Interviewer: This site mixes greasy side chains with charged ones across helices, strands and a loop. How does a binder bury the first without stranding the second away from water?

Designer: That is the problem posed by the target, an antibiotic biosynthesis monooxygenase from an unclassified Herbaspirillum. All structures and binding effects here are computed, not measured.

Interviewer: The target sequence is: MQKILISYSTRPERADENADLIRDVFDELRKTAPEGLRYMALRAANGQFFHFLQAPEGVEPFAQSEAFASFQWDIRTRLLAPAQRLDVTVVGSYGMTDDDS

The starting nanobody is: QVQLQESGGGLEQPGGSLRLSCATSGVDFRAGVKGWYRQAPGKQRELVATFLTARRTKYADFVEGRFTISRDNAKNTVYLQMNGLRPEDTAVYYCHAFFYSFRRGEEYNYWGQGTQVTVSS

In silico complex, binder last:
Amino acid sequence: MQKILISYSTRPERADENADLIRDVFDELRKTAPEGLRYMALRAANGQFFHFLQAPEGVEPFAQSEAFASFQWDIRTRLLAPAQRLDVTVVGSYGMTDDDS
Amino acid sequence: QVQLQESGGGLEQPGGSLRLSCATSGVDFRAGVKGWYRQAPGKQRELVATFLTARRTKYADFVEGRFTISRDNAKNTVYLQMNGLRPEDTAVYYCHAFFYSFRRGEEYNYWGQGTQVTVSS
């Protein structure tokens, strides 16, 4: 399992749009239910977004995702600086919240 | 391999109409973002319209409601209906497909050969 954390800040006027695009991704995921993918997206009050994903090694988790391509297509116009992408190891986990849309 | 083939360009008079078609093959048609760009002589290529999802489309400001993008998933084809043509719409129109590899963190952009649209002045 590959674990990835992505973080970035959006331009303030594009934050709601960014969140809506992310909601479209999750709406699509609920329909397609891809095996092995675990994914949480978070929005902080200061305009930061965090994406935590777990996916099987060597798998493209969004290969068939129109919504994810749409989210990515113009992301650079929404960001203040390039997103940071980190491979991570889970140090601990407890009682993770359900997805609130 | 990914292929995009445009058709439907030609010569029109001001106020006329054309319908551009872009047939796609070699990819899952539903998995990417498809759209139309244009390039007039001496200018940079610019977005005309894009089909982001079934619920989201985007048009350049200069379109001013005159063009409509649509798709036929059964035929793997994207269309641009162009009405109210003006001389400034004269350009080569390109079909574009965008795909993203999350595993590689890479963008893939595919372009057709282009179809000429000429609106007489």

Numbering is sequential along each chain, with no antibody scheme. Every swap is in the binder, and each design builds on the incumbent, the best so far.

Take Arg30Pro + Tyr100Glu. Arg30 grazes target Glu66, while Tyr100, in CDR3, lies against target Phe68 and Gln72. Is this a poorer predicted binder than the start?

Designer: Yes, far poorer, with no reliable pose to inspect. Replacing a ring with a charge beside the target's Phe68 plausibly hurts, though proline may contribute.

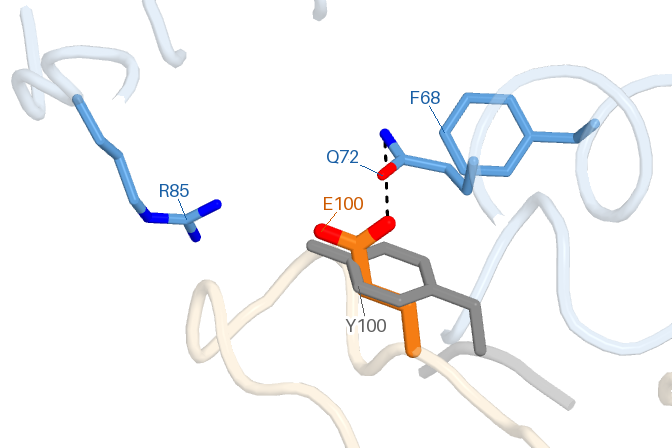
Tyr100Glu near target Phe68, Gln72 and Arg85, with the old side chain gray, the new one orange and target residues blue. Dashes in these pictures mark polar contacts in a single prediction; the description keeps to bonds found in a majority of the models.

Interviewer: In Thr50Ser + Phe98Asp, both old residues touch the target's helical Trp73, and Phe98 also meets Ala69 and Gln72. True or false: predicted binding falls?

Designer: True, steeply, and the binder's placement becomes uncertain. Both swaps remove nonpolar surface, probably leaving that tryptophan poorly covered.

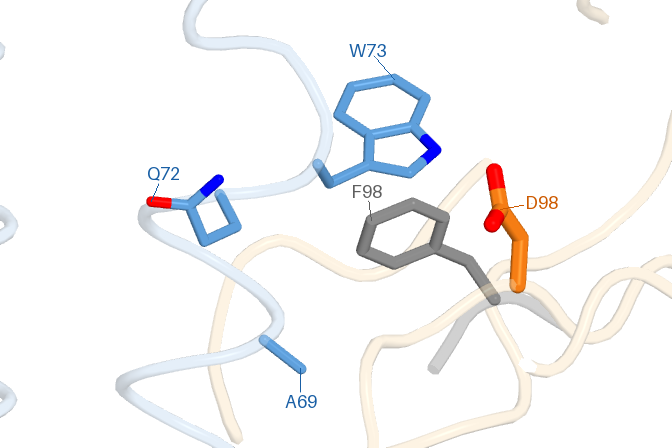
Phe98Asp laid onto the earlier design's pose, with target Ala69, Gln72 and Trp73.

Interviewer: Thr50Asp + Arg56Trp changes CDR2, where Thr50 meets target Trp73, and Arg56 rests on target Leu21 and pairs with Asp24. Is modelled binding enhanced?

Designer: No, greatly diminished. Both new residues only skim those partners, and the binder's Leu47 and Phe102 lose target Trp73 and Phe68, respectively. Losing a salt bridge while putting an acid beside a ring is the likely cost.

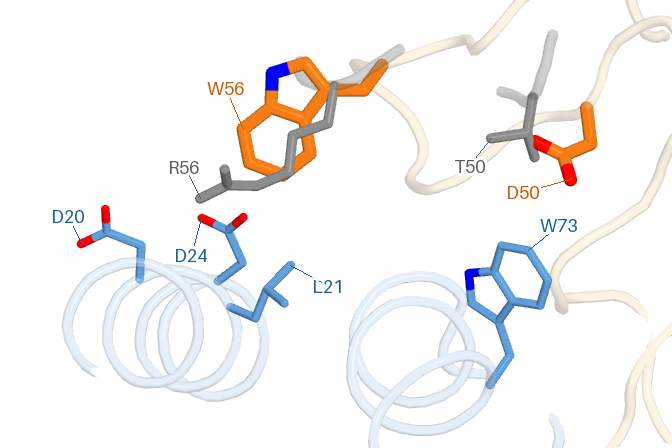
Arg56Trp + Thr50Asp with target Asp20, Leu21, Asp24 and Trp73.

Interviewer: Classify the predicted effect of Tyr100Asp + Gly105Asp on affinity. Tyr100 covers target Phe68 and Gln72, and Gly105 brushes target Arg85.

Designer: Strongly detrimental, with no dependable pose. Both designs with an acid at binder position 100 fare badly, suggesting the ring matters, though neither isolates it.

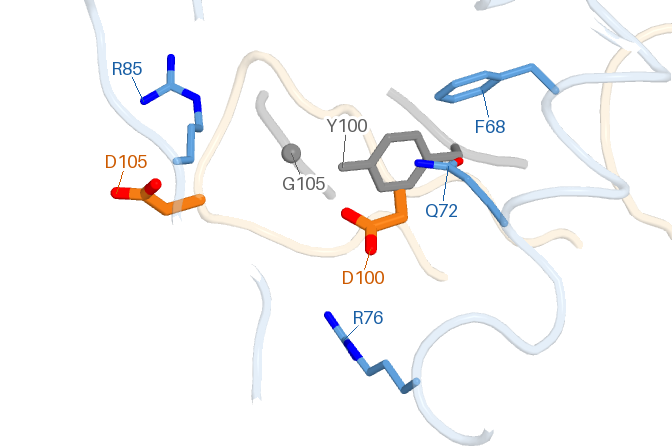
Tyr100Asp + Gly105Asp with target Phe68, Gln72, Arg76 and Arg85.

Interviewer: Ala31, in CDR1, touches target Gln64, and Phe98 sits on target Ala69, Gln72 and Trp73. With Ala31Gly + Phe98Trp, would the modelled complex be more or less stable?

Designer: More stable, so this becomes the incumbent. Trp98 keeps the same partners, and Gly31 makes a backbone hydrogen bond with target Ala63. The binder's Arg56 trades target Asp24 for Glu17 and hydrogen-bonds to Ser70, although Leu47 and Leu52 each lose a contact. A broader ring or a more pliable backbone could explain the gain.

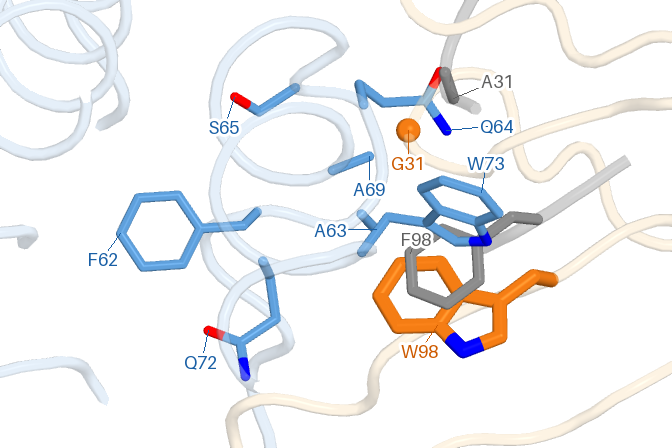
Ala31Gly + Phe98Trp with target Ala63, Gln64, Ala69, Gln72 and Trp73.

Interviewer: Val33 contacts target Ala69 and Trp73, while Ser101 hydrogen-bonds to target Glu60. Would Val33Pro + Ser101Thr make predicted binding worse or better?

Designer: Much worse. Pro33 keeps only Trp73, Thr101 loses the hydrogen bond, and the binder's Gly31, Thr50 and Leu52 lose contacts too. Proline may distort the backbone, and threonine's methyl may misdirect its hydroxyl.

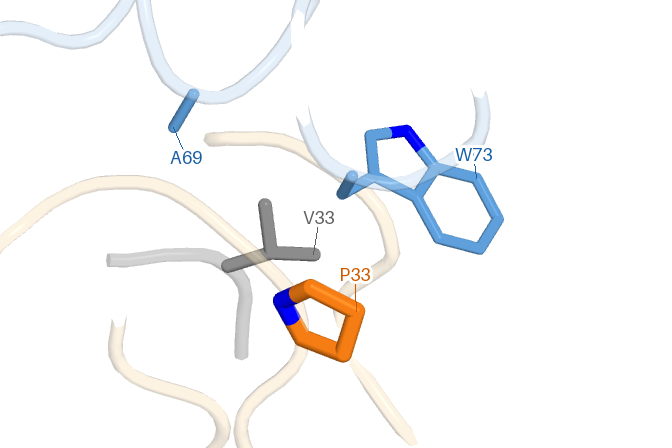
Val33Pro with target Ala69 and Trp73.

Interviewer: Consider Thr53His + Arg56Met. Thr53 touches target Glu66. Arg56 pairs with target Glu17 and Asp74 and contacts Leu21 and Ser70, but lies near the like-charged Arg78. Is this a poorer predicted binder?

Designer: Yes, poorer. His53 keeps Glu66, but Met56 merely grazes Ser70. Arginine's salt bridges and hydrogen bonds apparently outweigh the nearby repulsion.

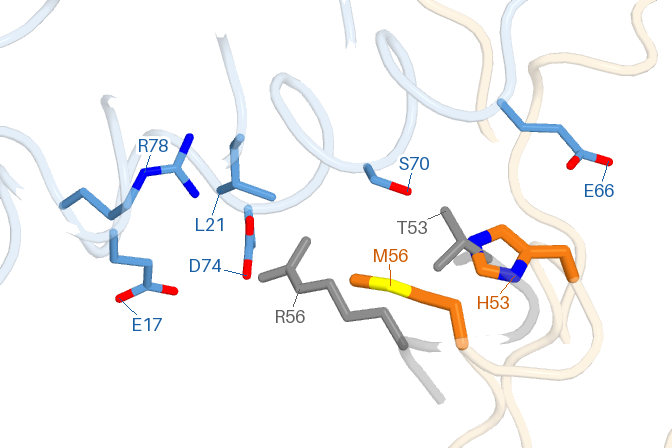
Arg56Met + Thr53His with target Glu17, Leu21, Glu66, Ser70, Asp74 and Arg78.

Interviewer: Phe102 nestles among target Ile4, Ile6, Leu53, Pro61 and Phe62, and Glu107 pairs with target Arg76. True or false: Phe102Trp + Glu107Asp is expected to bind less well?

Designer: True. Trp102 reaches target Gln2 and Ala55 but loses Ile6, while Asp107 holds no lasting contact. The ring may be too bulky for that pocket, the acid too short, or both.

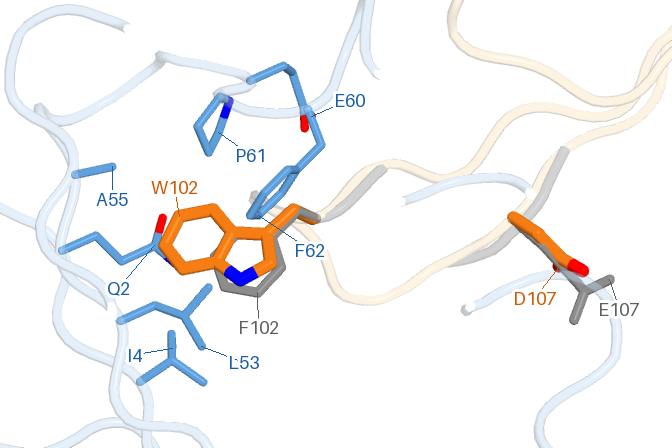
Phe102Trp + Glu107Asp with target Gln2, Ile4, Leu53, Ala55, Pro61 and Phe62.

Interviewer: Does Asp28Arg + Arg104Gly enhance predicted binding? Asp28 skims target Gln64, and Arg104 skims target Glu60 and Arg85.

Designer: No, it is essentially unaltered, and the incumbent stays. Arg28 and Gly104 remain marginal contacts, so these side chains probably face mostly water.

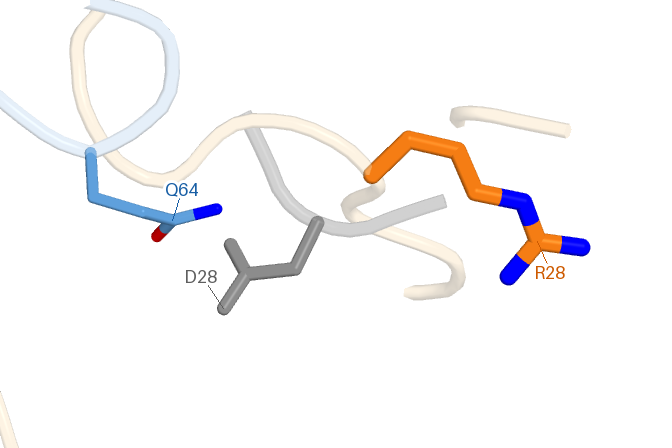
Asp28Arg with target Gln64.

Interviewer: How would you classify Asp28Pro + Gly105His for predicted affinity? The old residues only brush target Gln64 and Arg85, respectively.

Designer: Enhancing, and both swaps carry forward. Pro28 settles on target Ala63, His105 leans on Arg85, and the binder's Arg30 gains a backbone hydrogen bond to target Glu66. Proline may steady CDR1 while histidine adds contact surface.

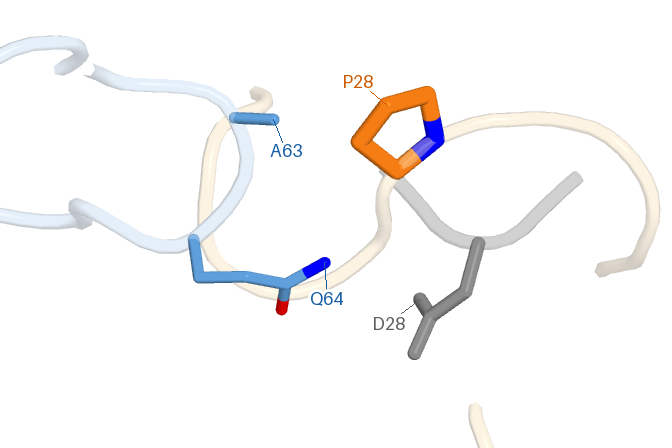
Asp28Pro with target Ala63 and Gln64.

Interviewer: Ala54 hardly meets target Glu66, and His105 rests on target Arg85. Would Ala54Glu + His105Glu make the computed complex more or less stable?

Designer: More stable, giving a new incumbent. Glu105 keeps the packing and adds a salt bridge to Arg85. The binder's Phe102 gains packing on target Phe68 and Arg85, though Pro28 leaves Ala63. Glu54 has no steady partner, so I suspect the new charge pair, without being able to separate the swaps.

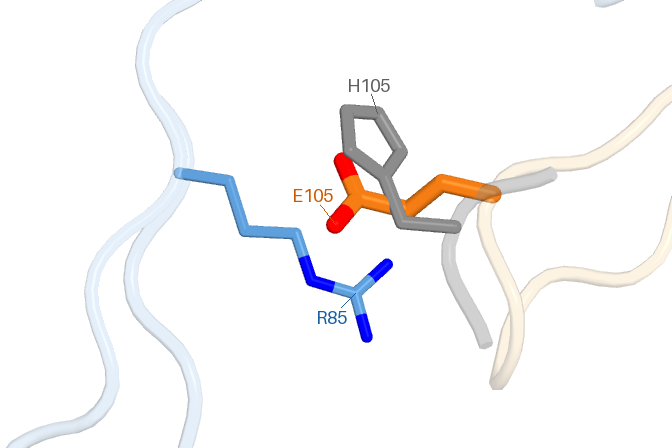
His105Glu with target Arg85.

Interviewer: Ser101 bonds to target Glu60, and Glu105 pairs with target Arg85. Would Ser101Thr + Glu105Lys be worse or better in the prediction?

Designer: Worse. Thr101 touches Glu60 without the hydrogen bond, and Lys105 puts positive charge beside Arg85. Both probably cost more than the binder's Arg103 recovers through new hydrogen bonds.

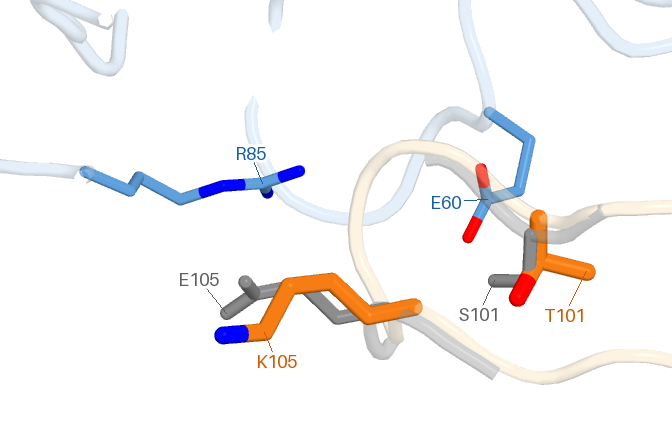
Glu105Lys + Ser101Thr with target Glu60 and Arg85.

Interviewer: Is Thr53Lys + Phe102Tyr a poorer modelled binder? Thr53 now only skirts target Glu66, Ala67 and Ser70, while Phe102 occupies the greasy pocket.

Designer: Yes, far poorer. Lys53 gains a salt bridge to target Asp24, but Tyr102 loses target Ile6 and Phe68. A hydroxyl may be costly to bury there, though lysine could share the blame.

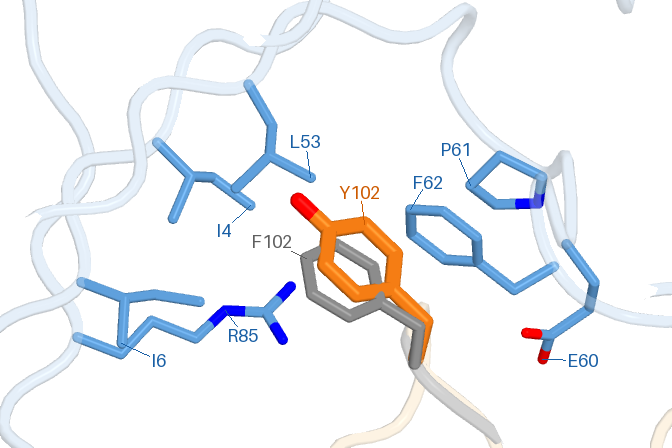
Phe102Tyr with target Ile4, Ile6, Leu53, Pro61, Phe62 and Arg85.

Interviewer: Thr53Ile + Glu105Asp alters that light touch on the target helix and the partner of target Arg85. True or false: predicted binding drops?

Designer: True. Ile53 packs against target Glu66, Ala67 and Ser70 and bonds to Ser70 through its backbone, but the binder's Arg56 loses its own bonds there. Asp105 touches Arg85 without a salt bridge, probably because it is shorter.

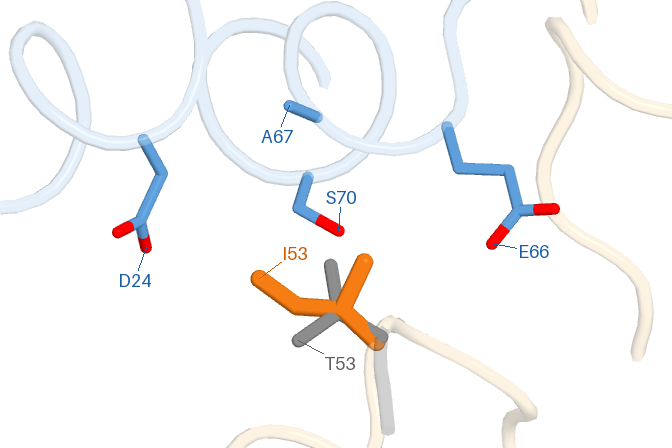
Thr53Ile with target Asp24, Glu66, Ala67 and Ser70.

Interviewer: Gly31 now hovers near target Ala63 through Glu66, and Phe102 fills the pocket. Is expected binding enhanced by Gly31Thr + Phe102Ser?

Designer: No, sharply diminished. Thr31 meets Glu66. Ser102 keeps the backbone hydrogen bonds to target Glu60 and Arg85 but packs only against Phe68. Those bonds seemingly cannot compensate for a largely empty pocket.

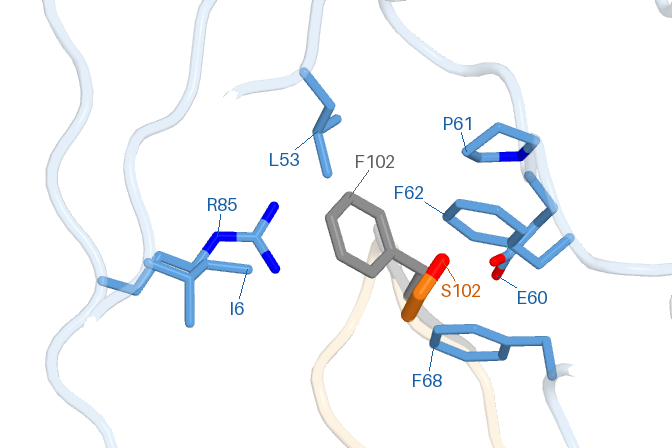
Phe102Ser with target Ile6, Leu53, Glu60, Pro61, Phe62, Phe68 and Arg85.

Interviewer: Classify the predicted effect of Val33Ala + Arg103Ser. Val33 covers target Ala69 and Trp73, and Arg103 lies along target Gly58 and Glu60.

Designer: Detrimental. Ala33 loses Ala69. Ser103 adds a hydrogen bond to Glu60 but gives up the packing, and the binder's Arg56 and Lys58 each lose a salt bridge. The smaller side chains probably leave a looser fit.

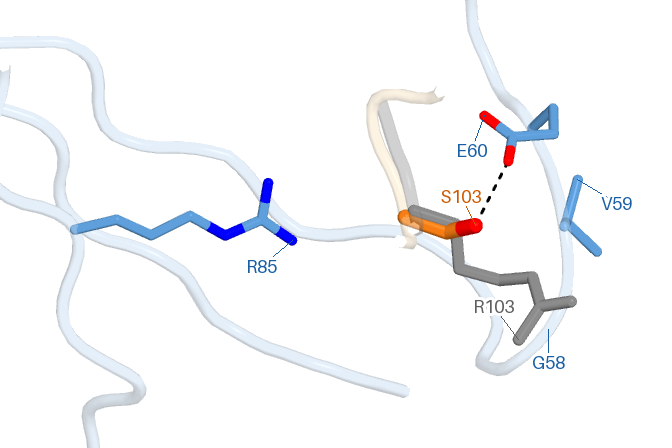
Arg103Ser with target Gly58, Val59, Glu60 and Arg85.

Interviewer: Phe102Leu + Arg103Tyr changes the pocket residue and its neighbor on target Gly58 and Glu60. Is the modelled complex more or less stable?

Designer: Less stable. Tyr103 spreads over target Gln2, Glu57 and Gly58, but Leu102 packs only against Pro61 and Phe62. Being greasy seems insufficient without phenylalanine's reach and flat shape.

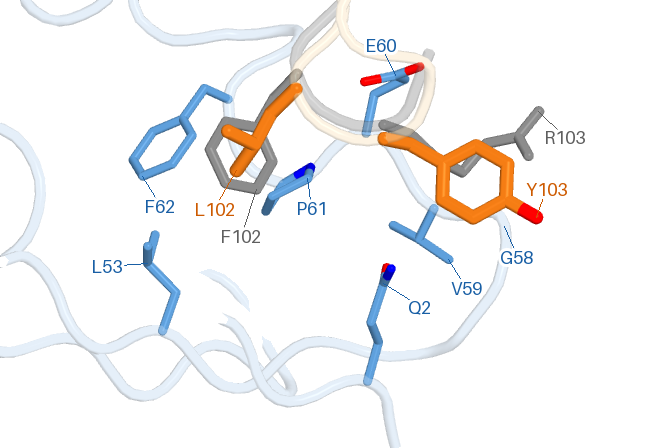
Phe102Leu + Arg103Tyr with target Gln2, Leu53, Gly58, Glu60, Pro61 and Phe62.

Interviewer: Pro28 has no stable partner, and Thr53 skirts target Glu66, Ala67 and Ser70. Would Pro28Ser + Thr53Tyr worsen or improve predicted binding?

Designer: Worsen it. Ser28 hydrogen-bonds to target Gln64, and Tyr53 reaches target Asp24 and Glu28. However, the binder's Leu52 leaves target Trp73, and Arg56 trades Glu17 for Asp24. The bulk may displace CDR2, but the contacts alone don't settle it.

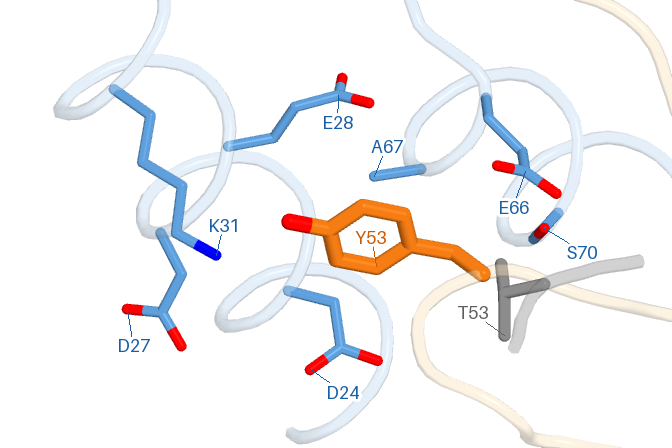
Thr53Tyr with target Asp24, Glu28, Glu66, Ala67 and Ser70.

Interviewer: Which design is best overall?

Designer: The one carrying Asp28Pro + Ala31Gly + Ala54Glu + Phe98Trp + Gly105Glu. It has a confidently modelled interface and is predicted to bind far better than the start.

Its sequence is: QVQLQESGGGLEQPGGSLRLSCATSGVPFRGGVKGWYRQAPGKQRELVATFLTERRTKYADFVEGRFTISRDNAKNTVYLQMNGLRPEDTAVYYCHAWFYSFRREEEYNYWGQGTQVTVSS

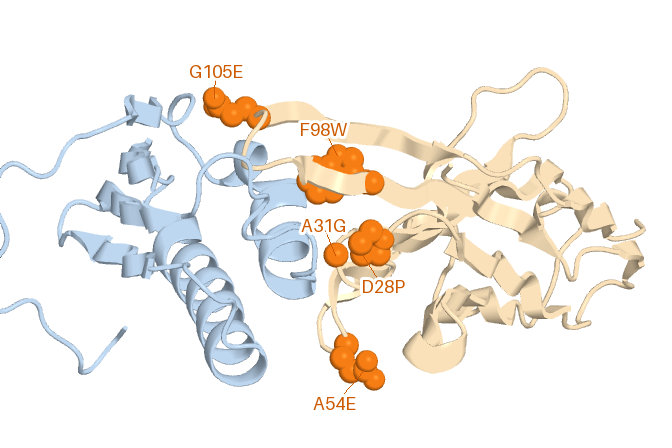
The final complex, with the target pale blue, the binder pale orange and side chains differing from the start as orange spheres.

Interviewer: What does this target want from a binder?

Designer: The predictions favor covering two nonpolar patches. The binder's Phe102 fills the pocket around target Ile4, Ile6, Leu53, Pro61 and Phe62, with its backbone bonded to Glu60 and Arg85. The binder's Trp98, Val33, Thr50 and Leu52 cover target Trp73, while Tyr100 covers target Phe68.

Around those patches, they favor polar partners with the right charge and reach: binder Arg56 for target Glu17, Ser70 and Asp74, binder Ser101 and Arg103 along target Glu60, and binder Glu105 and Glu107 for target Arg85 and Arg76. The binder's Lys58 and Arg71 add salt bridges to target Asp74 and Glu66.

Because the swaps come in pairs, individual effects remain inferences. Still, the predictions argue against acids at binder positions 50, 98 and 100, larger residues at 53, lysine at 105, shortening the glutamates at 105 and 107, and making Phe102 larger, smaller or more polar.